Researcher: The target is a bacterial protein with an RsaL-like helix-turn-helix domain, and the binder is an antibody Fv.

Target sequence: MGKSMGGKSPKLICRTGQEARELRHKFGLNQVDFWGQIEVTQSGGSRYESGRRMPDQVTLLLHLAYGTERQANMLLAHLRQREE

Starting Fv: VH: QVQLQQSDAELVKPGASVKISCKASGYTFTDYYMHWAKQKPEQGLEWIGYIYPGSGSTKYNEKFKGKATLTADKSSSTAYMQLNSLTSEDSAVYFCKRAFFGHWGQGTTLTVSS VL: DIQMTQSPASLSVSVGETVTITCRASENSNPLVAWYQQKQGKSPQLLVYAVRKLADGVPSRFSGSGSGTQYSLKINSLQSEDFGSYYCQHVYDFTVTFGGGTRLEIK

Where is the site?

Modeller: It spans the target's helical Arg21 to Phe27, the following loop, Asp33, and a second patch around Ala65 to Glu69. Binder residues are labelled heavy or light; the rest are the target's. Numbering is sequential along each chain. All structures and outcomes here are computed, and none comes from an assay. Each variant is compared with the reference, the best design so far.

Researcher: True or false: heavy p.Tyr52Asn weakens predicted binding.

Modeller: True, it is predicted to bind less well. This CDR-H2 tyrosine only grazes Glu22, and the variant has no reliable pose. So faint a contact doesn't explain the loss.

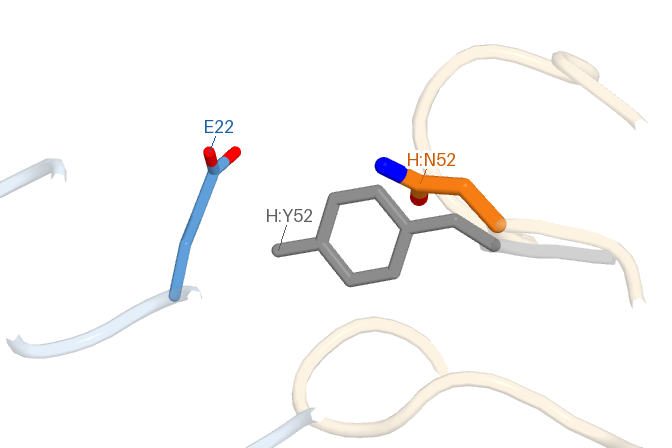
Heavy p.Tyr52Asn near Glu22, overlaid on the reference pose, with the old side chain gray, the new one orange and target residues blue, as in all close-ups. Dashes in these pictures mark polar contacts in a single prediction; a bond that most other predictions lack is treated as absent in the text.

Researcher: Can light p.Asp93Asn be regarded as beneficial?

Modeller: No, it is predicted to be inconsequential. Both side chains rest against Thr68 from CDR-L3, so the charge seems dispensable.

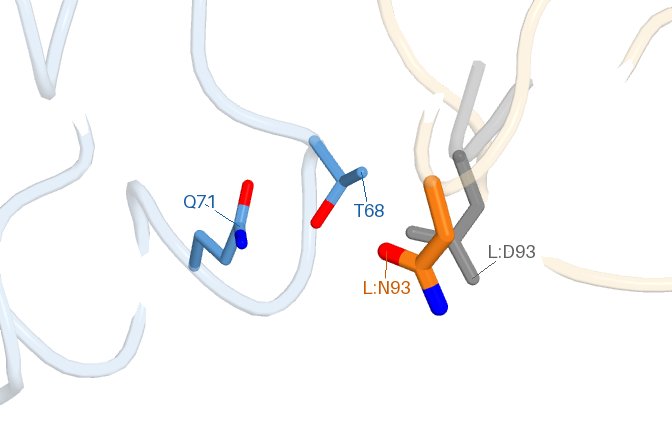
Light p.Asp93Asn with Thr68 and Gln71.

Researcher: Explain what heavy p.Asp31Met/p.Phe101Asn does to binding.

Modeller: It impairs predicted binding, leaving the pose uncertain. In the reference, heavy Asp31 in CDR-H1 forms a salt bridge with Arg21 and contacts His25, while heavy Phe101 in CDR-H3 packs against Phe27 and Leu29. Losing either the charge or the ring could be responsible.

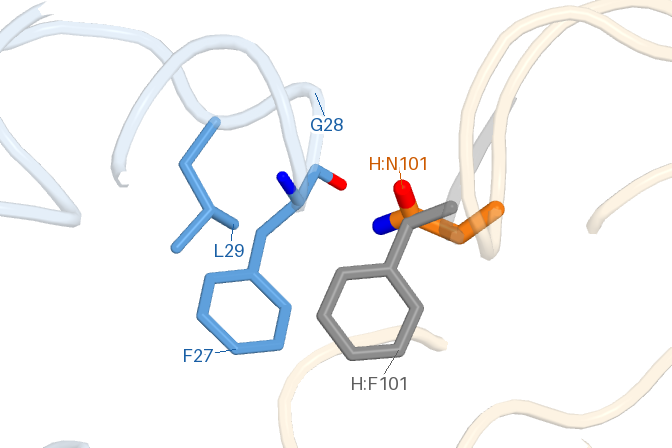
Heavy p.Phe101Asn, overlaid on the reference pose, with Phe27, Gly28 and Leu29.

Researcher: True or false: with light p.Leu32Arg, the binder falls behind the reference.

Modeller: False; it is predicted to bind better and becomes the reference. The leucine in CDR-L1 touches only Phe27. Arginine keeps that contact, reaches Tyr66 and hydrogen-bonds to the Ala65 backbone. Its length and polar tip apparently link both patches, although heavy Tyr32 loses touch with Gly28.

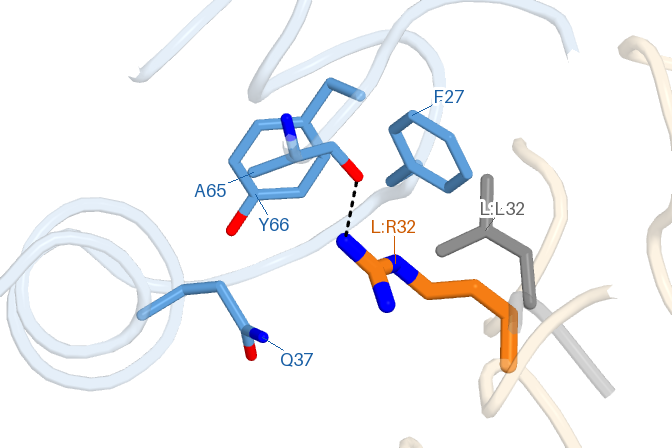
Light p.Leu32Arg with Phe27, Gln37, Ala65 and Tyr66.

Researcher: Does heavy p.Gly54Lys help engage the target?

Modeller: Yes, the prediction improves, and the mutation is kept. Glycine makes no lasting contact from CDR-H2, whereas lysine forms a salt bridge with Glu22, the likely source of the gain.

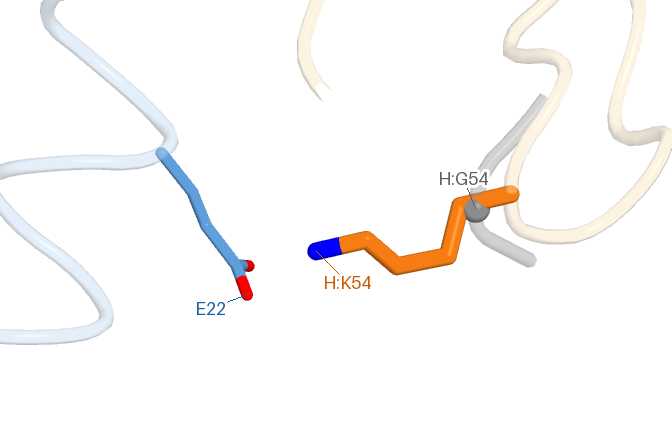
Heavy p.Gly54Lys with Glu22.

Researcher: What does heavy p.Ala99Pro/p.Phe100Leu do?

Modeller: It severely impairs predicted binding, and no dependable pose emerges. In the reference's CDR-H3, heavy Ala99 brushes His25 through Gly28, while heavy Phe100 lies against Lys26 and Phe27 and shares a backbone hydrogen bond with Lys26. This variant cannot separate the two mutations.

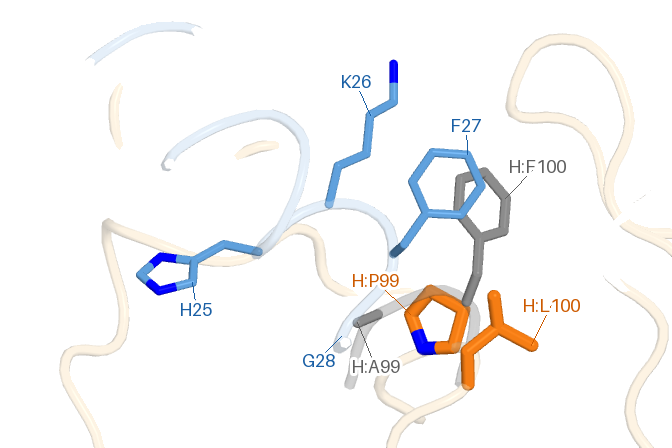
Heavy p.Ala99Pro/p.Phe100Leu, overlaid on the reference pose, with His25 through Gly28.

Researcher: True or false: heavy p.Phe100Leu/light p.Arg32Gly weakens binding.

Modeller: True, in the prediction. Heavy Leu100 retains Phe27 but loses Lys26, and light Gly32 gives up the arginine's contacts. The Glu22 salt bridge, heavy Tyr32's hydrogen bond to His25 and light Tyr92's contact with Glu69 also go. Light Asn30 gains contacts with Tyr66 and Gly67, apparently too little compensation. Either mutation may contribute.

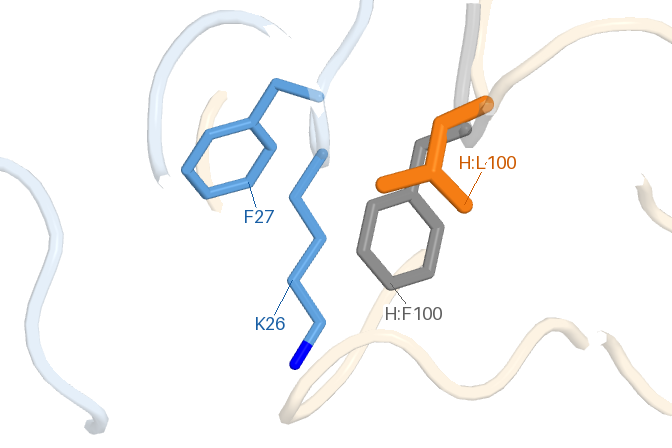
Heavy p.Phe100Leu with Lys26 and Phe27.

Researcher: Is heavy p.Tyr32Ala beneficial?

Modeller: No, it is predicted to be highly detrimental. This CDR-H1 tyrosine packs against His25 and hydrogen-bonds to it. Alanine does neither, presumably being too short and lacking a polar group.

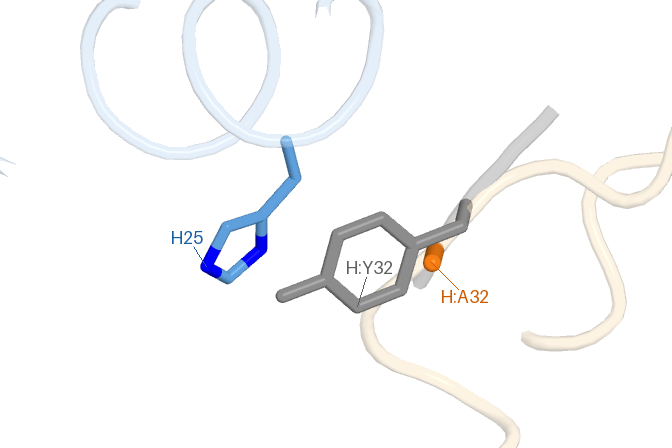
Heavy p.Tyr32Ala with His25.

Researcher: Explain the effect of heavy p.Phe101Tyr.

Modeller: It leaves predicted binding about the same. Both rings sit against Phe27 and Leu29, and the backbone hydrogen bond to Phe27 persists. The hydroxyl seems tolerated but finds no partner on the target.

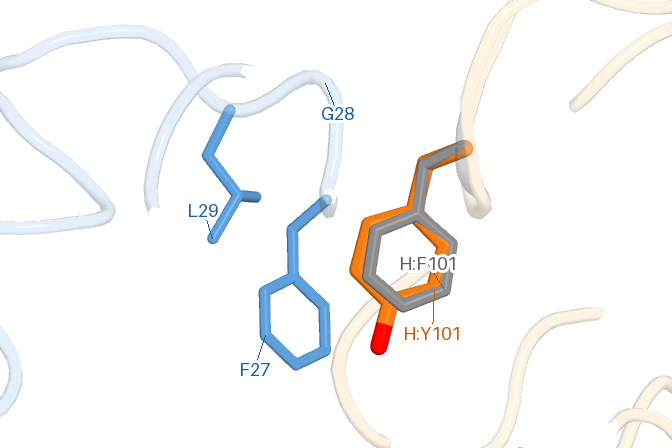
Heavy p.Phe101Tyr with Phe27, Gly28 and Leu29.

Researcher: True or false: light p.Arg52Ser reduces binding.

Modeller: False; it is predicted to bind about as well, and the reference stays. Neither side chain at this CDR-L2 position steadily touches the target.

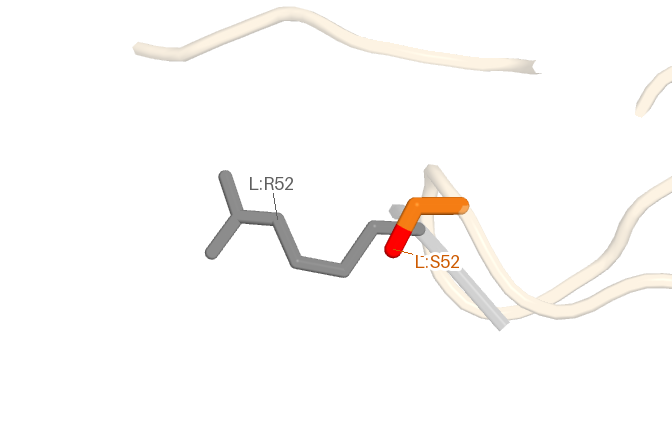
Light p.Arg52Ser, with no target residue near enough to draw.

Researcher: Can light p.Arg32Asn/p.Phe94Leu be regarded as beneficial?

Modeller: No, predicted binding is far worse and the pose unresolved. In the reference, light Arg32 spans Phe27, Ala65 and Tyr66, while light Phe94 in CDR-L3 meets Leu23, Lys26, Phe27 and Thr68. Smaller side chains may leave gaps around Phe27, but each mutation's share is unknown.

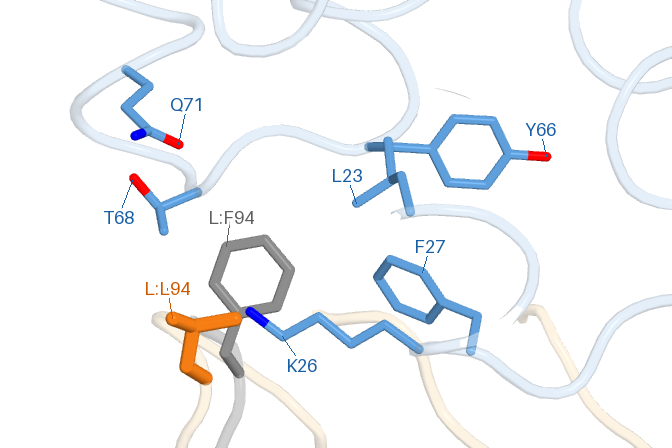
Light p.Phe94Leu with Leu23, Lys26, Phe27, Tyr66, Thr68 and Gln71.

Researcher: What does heavy p.Tyr33Asn do to binding?

Modeller: It sharply impairs it in the prediction. The CDR-H1 tyrosine lies against Lys26, which asparagine hardly reaches. Lysine's long aliphatic stem probably benefits from a broad ring beside it.

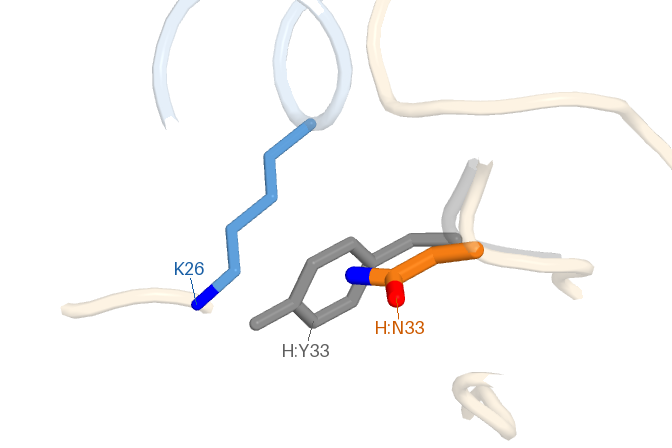
Heavy p.Tyr33Asn with Lys26.

Researcher: True or false: heavy p.Tyr52Phe/p.Ala99Gln binds less well than the reference.

Modeller: True, far less well as modelled, with no trustworthy pose. Heavy Tyr52 only skims Glu22, and heavy Ala99 skims His25 through Gly28. Glutamine might crowd that stretch, but the missing hydroxyl cannot be ruled out.

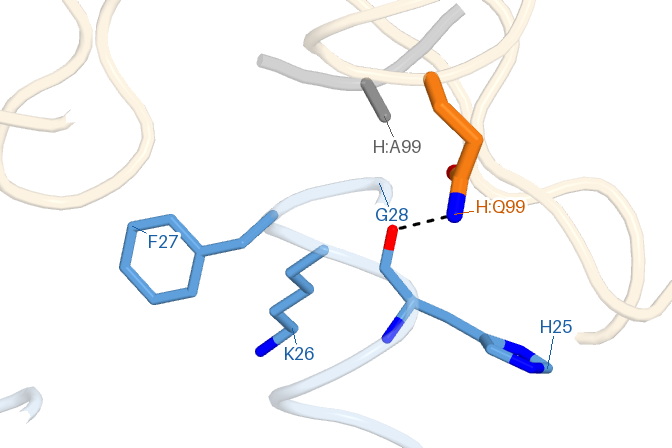
Heavy p.Ala99Gln with His25 through Gly28.

Researcher: Is heavy p.Ala99Pro beneficial on its own?

Modeller: No, it is predicted to be very detrimental, again without a settled pose. Alanine's light contacts don't account for that; proline may distort CDR-H3 just before its backbone bonds to Lys26 and Phe27. This mutation alone could explain its earlier result alongside heavy p.Phe100Leu.

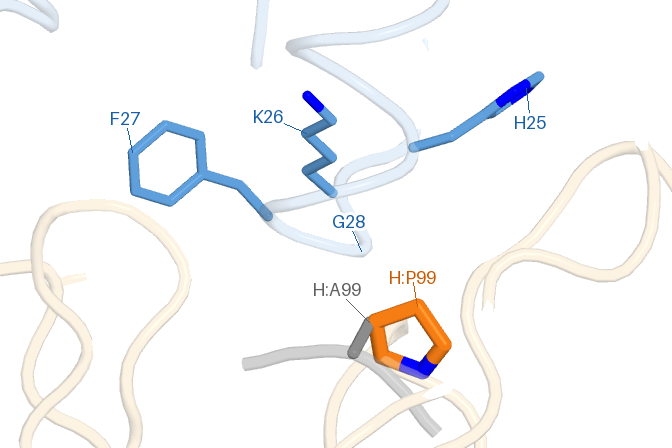
Heavy p.Ala99Pro with His25 through Gly28.

Researcher: Explain what heavy p.Ala99Ser/light p.Arg52Ser does.

Modeller: It enhances predicted binding, and both mutations enter the reference. Where alanine merely brushes the target, heavy Ser99 hydrogen-bonds to the His25 backbone. Light Ser52 still has no steady contact and makes little difference alone, so the small hydroxyl side chain in CDR-H3 probably brings the gain.

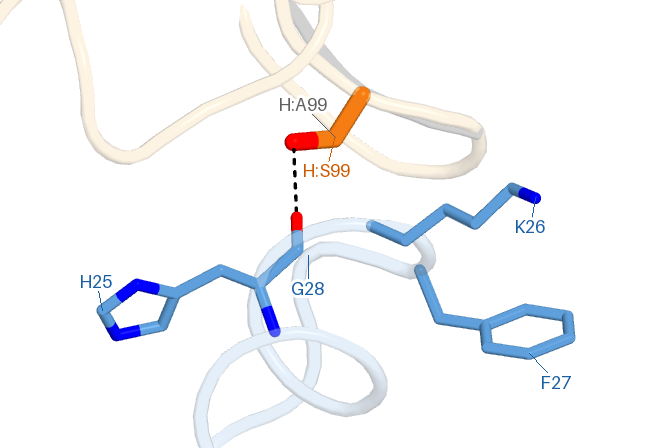
Heavy p.Ala99Ser with His25 through Gly28.

Researcher: True or false: heavy p.Tyr50Gly weakens binding.

Modeller: True, predicted binding drops steeply. This CDR-H2 tyrosine offers Lys26 both packing and a hydrogen bond, and glycine offers neither. Enclosing that lysine again appears important.

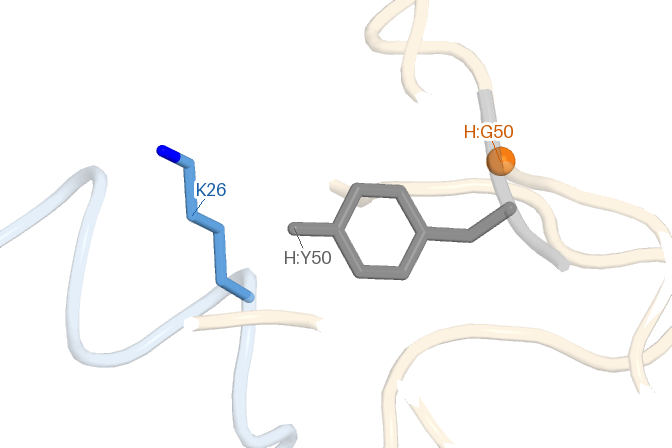
Heavy p.Tyr50Gly with Lys26.

Researcher: Can light p.Phe94Val be regarded as beneficial?

Modeller: No, it is predicted to be detrimental. Phenylalanine covers Leu23, Lys26, Phe27 and Thr68, while valine only grazes Lys26. Heavy Tyr50 also loses Lys26, and heavy Asp31 its backbone bond to His25, suggesting that the ring steadies the wider interface.

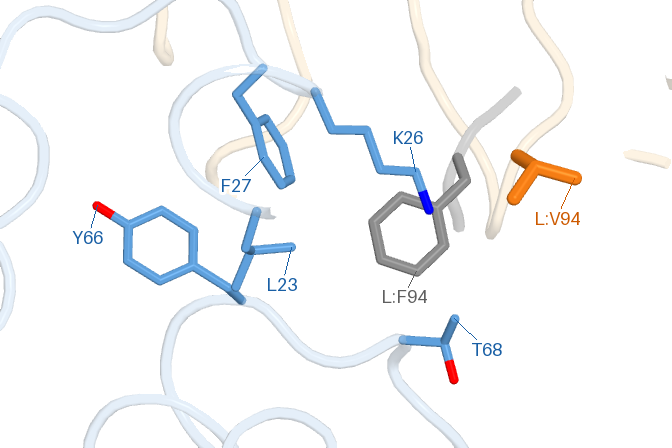
Light p.Phe94Val with Leu23, Lys26, Phe27, Tyr66 and Thr68.

Researcher: Explain what light p.Phe94Tyr does.

Modeller: It enhances predicted binding and is kept. Tyrosine gives up Leu23 but retains Lys26, Phe27 and Thr68, adds Gly67 and hydrogen-bonds to the Tyr66 backbone. Unlike the tyrosine at heavy position 101, this one finds a new polar partner, which likely explains the difference.

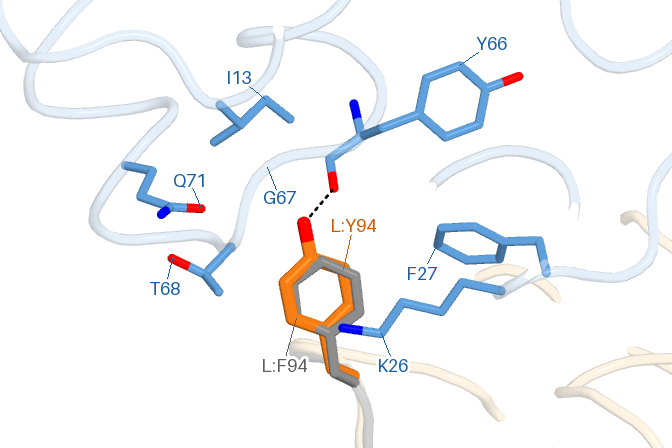
Light p.Phe94Tyr with Lys26, Phe27 and Tyr66 through Thr68.

Researcher: Which design is best overall?

Modeller: The one carrying heavy p.Gly54Lys/p.Ala99Ser and light p.Leu32Arg/p.Arg52Ser/p.Phe94Tyr. It is predicted to bind far better than the start, with a confidently modelled interface.

Its sequence: VH: QVQLQQSDAELVKPGASVKISCKASGYTFTDYYMHWAKQKPEQGLEWIGYIYPKSGSTKYNEKFKGKATLTADKSSSTAYMQLNSLTSEDSAVYFCKRSFFGHWGQGTTLTVSS VL: DIQMTQSPASLSVSVGETVTITCRASENSNPRVAWYQQKQGKSPQLLVYAVSKLADGVPSRFSGSGSGTQYSLKINSLQSEDFGSYYCQHVYDYTVTFGGGTRLEIK

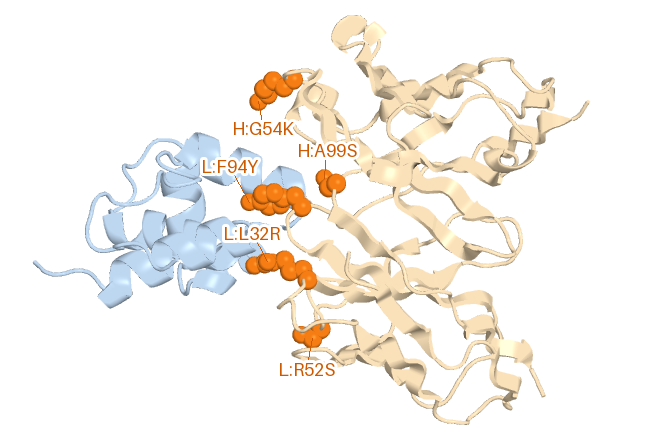
The final complex, with the target pale blue, the binder pale orange and side chains that differ from the start as orange spheres.

Researcher: What does this target want from a binder?

Modeller: The predictions favor aromatic rings around His25, Lys26 and Phe27: tyrosines at heavy 32, 33 and 50 and light 94, and phenylalanine or tyrosine at heavy 101. Heavy Phe100 belongs to this cluster, though it is never changed alone.

They also favor side chains that hydrogen-bond to the target's backbone: a small serine at heavy 99 for His25, a long arginine at light 32 for Ala65, and light Tyr94 for Tyr66. Opposite charges suit the helix, with heavy Lys54 facing Glu22 and heavy Asp31 facing Arg21, although only the lysine's benefit is isolated. Light 52 tolerates serine or arginine, and light 93 aspartate or asparagine.

They disfavor shrinking the rings around His25 and Lys26, asparagine at heavy 52, and proline, or possibly anything bulky, at heavy 99.